# Mutating a nanobody against an HTH HARE-type domain

The target is an HTH HARE-type domain-containing protein from Actinomycetes.

Target sequence: MAERRRPGAVRDSILRAYDAQKKGSELTVAEIRDAVSADLGEDVPSSSVRSYLNINTPDKFIRTARGTYRLVRR

Starting nanobody, numbered sequentially rather than by an antibody scheme: QVQLVESGGGLVQPGGSLRLSCAASGFTIDSYVMIWVRQAPGKGPEWIAYIVGRVAGIRDDSTKGRFTISRDNAKNTLYLQMTSLKPEDTALYYCARFNPGRGRIDYRGPGTQVTVSS

All structures and binding changes here are computed predictions, unconfirmed by experiment.

## F to Y at position 98

What happens when CDR3 gains a hydroxyl through F to Y at position 98?

The mutant is predicted to bind worse than the start, which remains the working design. F98 rests against the target's S37, A38 and G41. A hydroxyl may be costly to bury against these small residues, though the mutant has no reliable pose to show it.

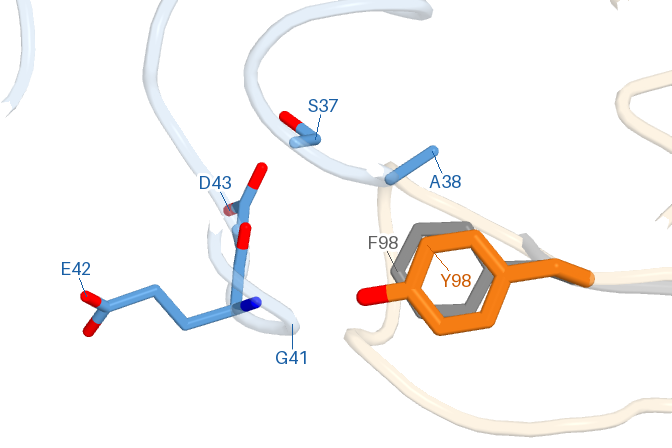
F to Y at position 98 near target S37, A38 and G41, with the old side chain gray, the new one orange and target residues blue. Each close-up shows one of several predicted models, with close polar atoms joined by dashes; a bond that most other predictions lack is treated as absent in the text.

## R to E at position 59, G to N at 101

How does R to E at position 59 in CDR2 fare alongside G to N at 101 in CDR3?

Predicted binding is worse, and both are dropped. R59 hydrogen-bonds to the backbone of target D39 and L40, while G101 only grazes target R33 and D43. Glutamate could repel D39, but the mutant cannot be placed confidently and neither mutation is tested alone.

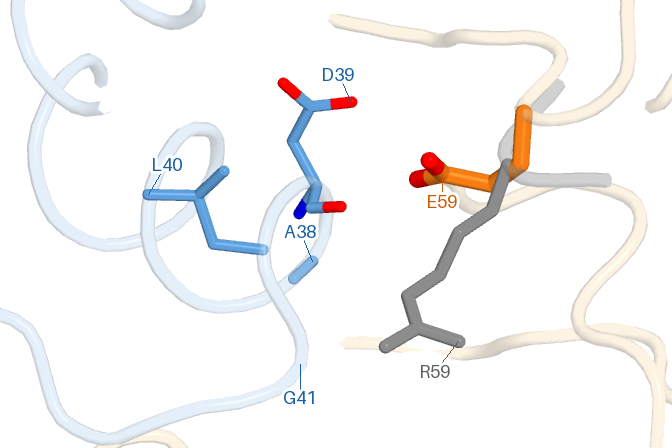
R to E at position 59, beside target D39 and L40.

## Y to V at position 50

What follows from shortening a CDR2 side chain, Y to V at position 50?

This mutant is predicted to bind far worse and is set aside. Y50 lies across the target's helical residues A35, A38 and D39. No dependable pose emerges, but valine is probably too short to cover that surface.

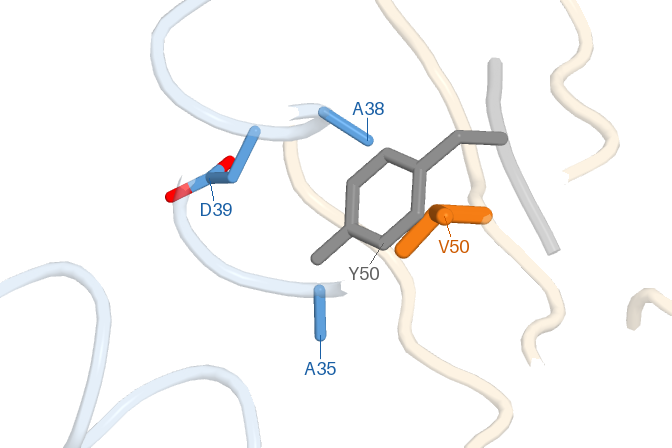
Y to V at position 50, with target A35, A38 and D39.

## V to L at position 33, F to Y at 98, P to F at 100

What if V to L at position 33 in CDR1 joins F to Y at 98 and P to F at 100 in CDR3?

Binding is predicted to be far worse, so the working design stands. Binder V33 and P100 both sit against target D34, where larger replacements may not fit, and Y98 was already unfavorable alone. With no trustworthy pose, the loss cannot be divided among them.

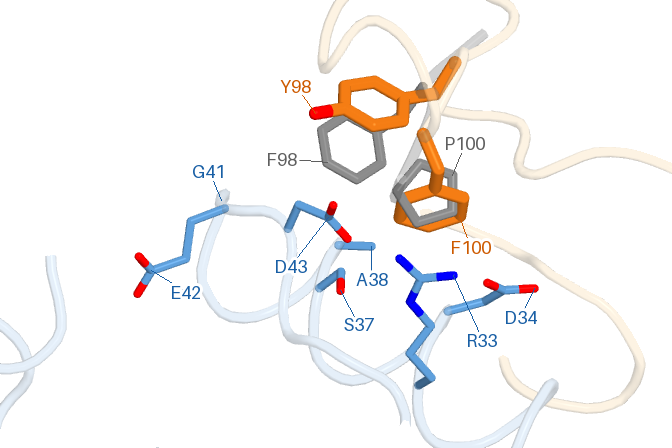
P to F at position 100 and F to Y at 98, near target D34, S37 and A38.

## F to Y at position 98, N to Y at 99, P to F at 100

Does an aromatic run suit CDR3: F to Y at position 98, N to Y at 99 and P to F at 100?

The combination is predicted to bind worse and is not kept. N99 has no consistent target contact, but its neighbors both do. Losing proline may loosen the loop that presents them, although the mutant's placement is uncertain and Y98 could account for the decline.

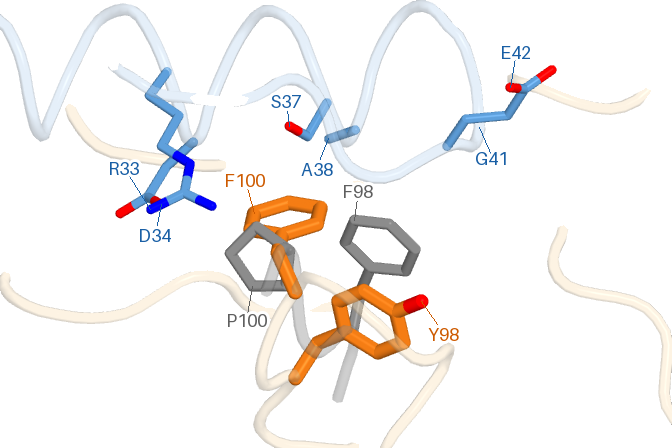
P to F at position 100 and F to Y at 98, with target R33, D34, A38 and G41.

## R to K at position 54, R to I at 59, G to M at 103

What comes of R to K at position 54 and R to I at 59 in CDR2, plus G to M at 103 in CDR3?

The mutant is predicted to bind better and becomes the working design. K54 gives up arginine's salt bridge to target E31, but keeps hydrogen bonds to Q21 and E26, adds a backbone hydrogen bond to E31 and leans on L27. I59 loses arginine's hydrogen bonds and only brushes target A38 and D39.

M103 settles against target G41, E42 and D43, which glycine hardly reached. Meanwhile, framework W47 loses target G41, and F98 loses target S37. These mixed changes do not reveal which mutation helps.

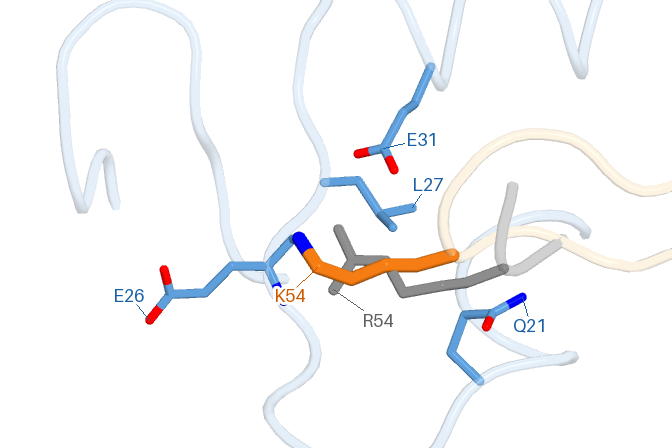
R to K at position 54, among target Q21, E26, L27 and E31.

## K to R at position 54, M to G at 103

What is the effect of two reversals, K to R at position 54 and M to G at 103?

The result is predicted to bind better still and is carried forward. R54 recovers its salt bridge to target E31. G103 gives up methionine's packing, but W47 regains target G41, F98 regains target S37, and I59 now rests on target D39.

Only R to I at position 59 separates this design from the start, so that mutation earns the credit for the net gain. A compact hydrophobic group may suit this spot better than a flexible, charged one.

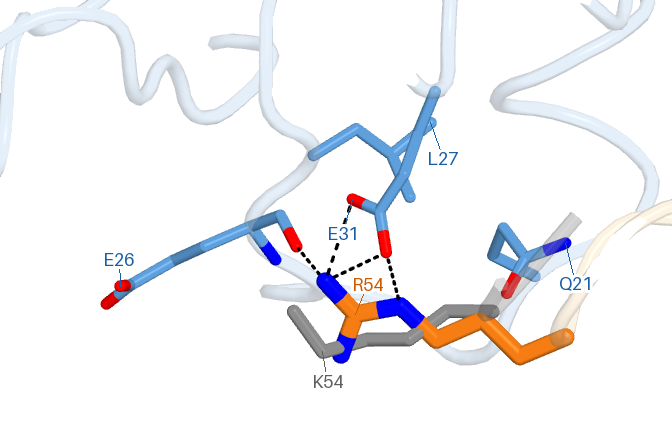
K to R at position 54, near target E26 and E31.

## R to K at position 54, F to A at 98, P to T at 100

How does R to K at position 54 do with F to A at 98 and P to T at 100?

Far worse binding is predicted, and none is retained. No reliable pose is available, but alanine presumably cannot replace the F98 ring over target S37, A38 and G41. P100's fit against target D34 may suffer too. K54 appeared in an improved mutant, which makes the CDR3 mutations likelier causes.

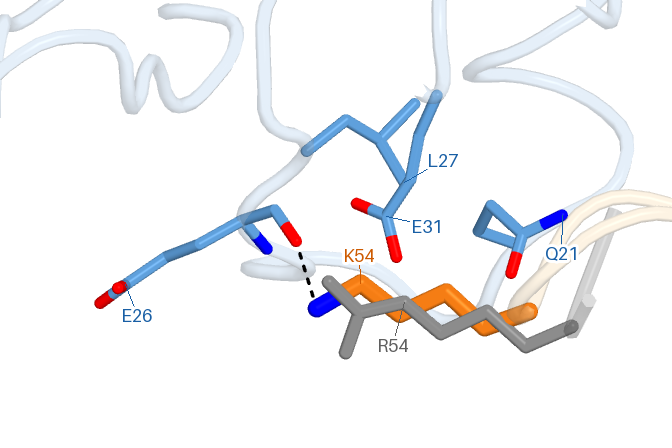
R to K at position 54, with target Q21, E26, L27 and E31.

## Y to N at position 50

How does the interface respond to a small polar residue, Y to N at position 50?

It is predicted to bind far worse, so Y50 stays. Asparagine, like valine, yields no convincing pose. Since polar and nonpolar replacements both lose, the ring's broad coverage of target A35, A38 and D39 probably matters.

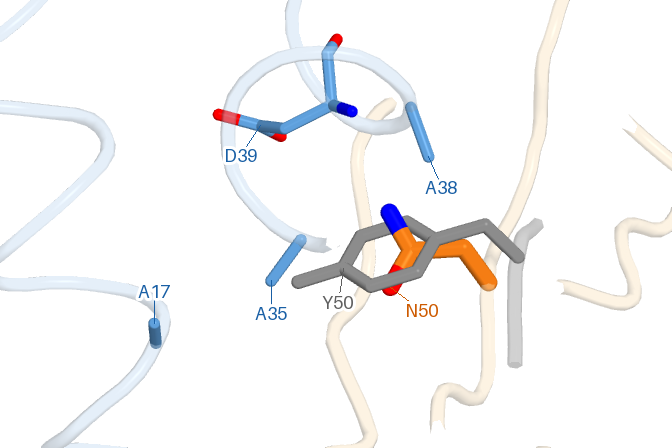
Y to N at position 50, beside target A35, A38 and D39.

## V to Y at position 52

What does an added CDR2 ring do, with V to Y at position 52?

The mutant is predicted to bind far worse and is discarded. V52 fits against D34 and A35 on the target helix. Tyrosine may crowd that close approach, though its own contacts cannot be assigned.

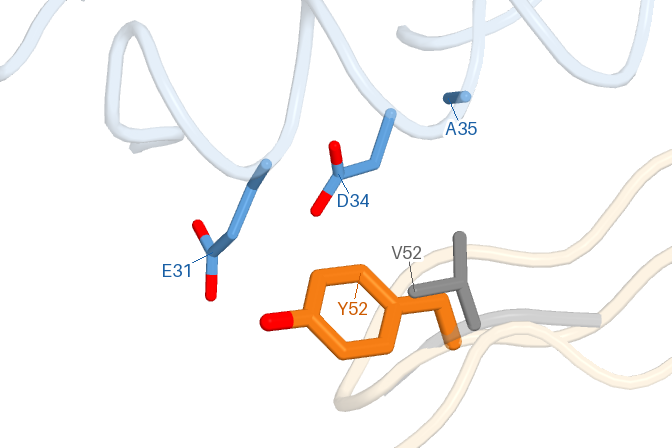
V to Y at position 52, near target E31, D34 and A35.

## G to N at position 103

What changes with G to N at position 103 in CDR3?

Predicted binding gets worse, and glycine is kept. N103 packs against target E42 and D43, which G103 scarcely meets, and binder P100 picks up target S37. However, F98 loses target G41. M103 also coincided with a lost F98 contact, suggesting that a side chain here shifts the loop at that ring's expense.

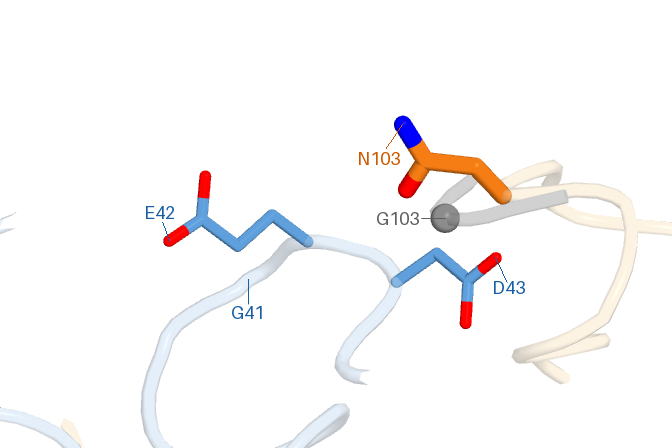
G to N at position 103, with target G41, E42 and D43.

## R to T at position 54

What happens when CDR2 sheds a charge through R to T at position 54?

This mutant is predicted to bind better and takes over as the working design. R54 formed a salt bridge with target E31 and a hydrogen bond to the backbone of target E26. T54 instead concentrates on E31, packing against it and hydrogen-bonding through both backbone and side chain. A short polar residue may cost less to hold in place than a long, mobile one.

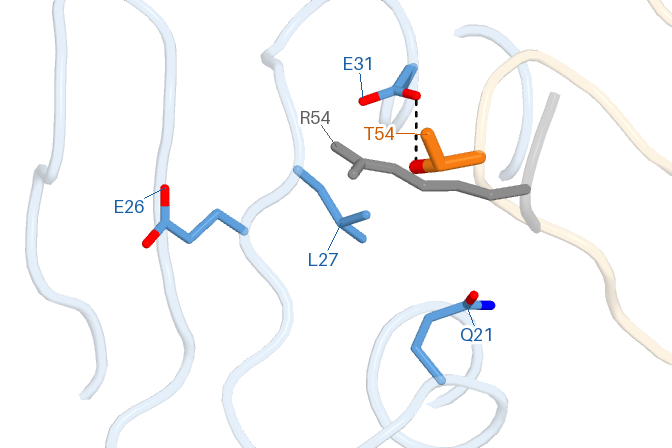
R to T at position 54, beside target E26 and E31.

## I to R at position 35, Y to H at 50, G to Y at 57

How does I to R at position 35 in CDR1 combine with Y to H at 50 and G to Y at 57 in CDR2?

The prediction is far worse binding, leaving the working design unchanged. Binder I35 and G57 only skim target A38 and A20, respectively, and may lack room for large replacements. The pose is unresolved, but the loss is consistent with the other mutants that replace Y50.

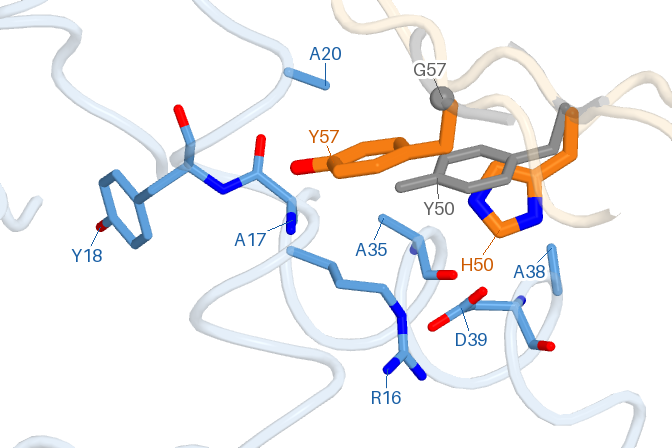
Y to H at position 50 and G to Y at 57, laid onto the earlier design's pose near target A20, A35, A38 and D39.

## Y to N at position 50, A to M at 56, G to K at 103

What results from Y to N at position 50 and A to M at 56 in CDR2, with G to K at 103?

The trio is predicted to bind far worse and is dropped. A56 hydrogen-bonds through its backbone to target Q21, an interaction that needs no long side chain. N50 alone already brings a large loss, so without a credible pose little can be learned about M56 or K103.

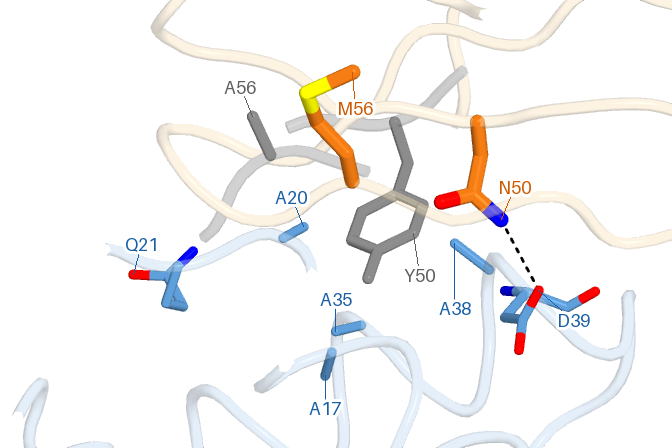
Y to N at position 50 and A to M at 56, with target Q21, A35, A38 and D39.

## V to Y at position 55, A to I at 56

How does CDR2 handle V to Y at position 55 together with A to I at 56?

Expected binding is far worse, so neither is adopted. V55 nestles among target Q21, L27 and A35, beside A56's backbone hydrogen bond. Extra bulk could disrupt both interactions, though the mutant's arrangement is uncertain and the two effects cannot be separated.

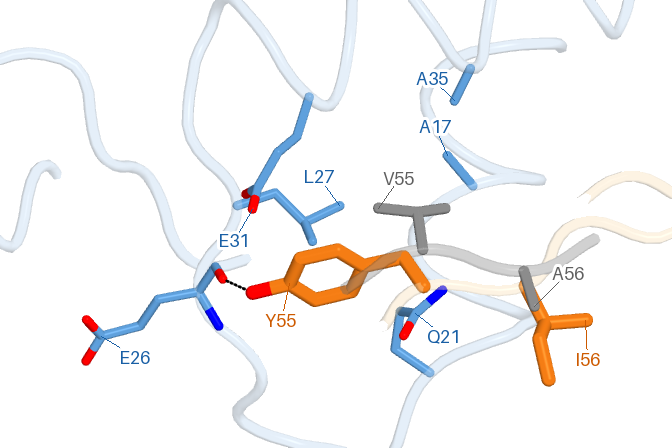
V to Y at position 55 and A to I at 56, near target Q21, L27 and A35.

## V to Y at position 52, alongside T54

With threonine now at 54, how does V to Y at position 52 fare?

Again the mutant is predicted to bind far worse, and valine stays. As before, no reliable pose replaces V52's packing on target D34 and A35. Shortening the nearby side chain apparently makes no room for tyrosine.

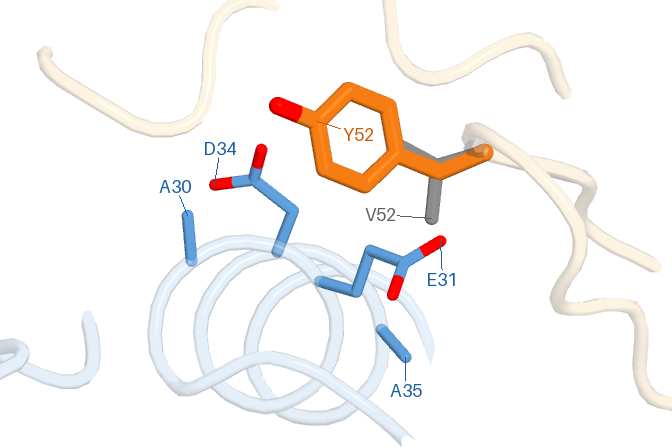
V to Y at position 52, laid onto the earlier design's pose beside target E31, D34 and A35.

## R to T at position 54 and R to I at 59 together

The best design carries these two mutations and is predicted to bind far better than the start, with moderate confidence in its modelled interface.

Final sequence: QVQLVESGGGLVQPGGSLRLSCAASGFTIDSYVMIWVRQAPGKGPEWIAYIVGTVAGIIDDSTKGRFTISRDNAKNTLYLQMTSLKPEDTALYYCARFNPGRGRIDYRGPGTQVTVSS

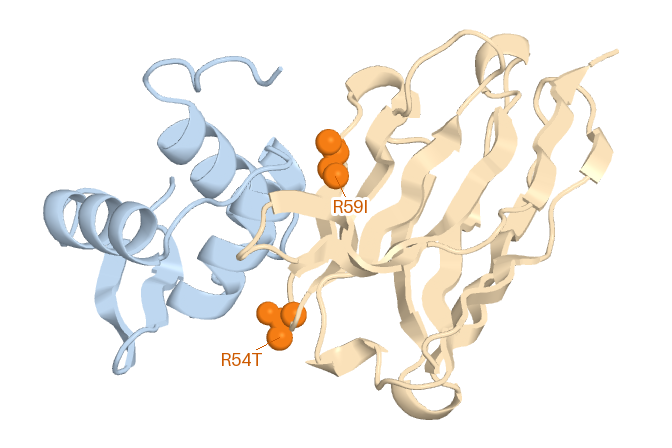
The whole final complex, with the target pale blue, the binder pale orange and side chains that differ from the start as orange spheres.

The predictions favor a binder that covers the target's helical D34 to D39 stretch and neighboring G41 with aromatic Y50, F98 and W47, supported by compact V33, V52 and P100. In CDR2, they prefer short, polar threonine at 54 against target E31 and hydrophobic isoleucine at 59 against target D39, so an acidic partner need not call for arginine. Small V55 and A56 serve the area around target Q21, and glycine suits binder position 103.

They disfavor shrinking Y50, adding a hydroxyl to F98, and placing tyrosine at 52 or asparagine at 103. Less directly, the combined mutants argue against negative charge at 59, replacing P100, and extra bulk at 55 and 56.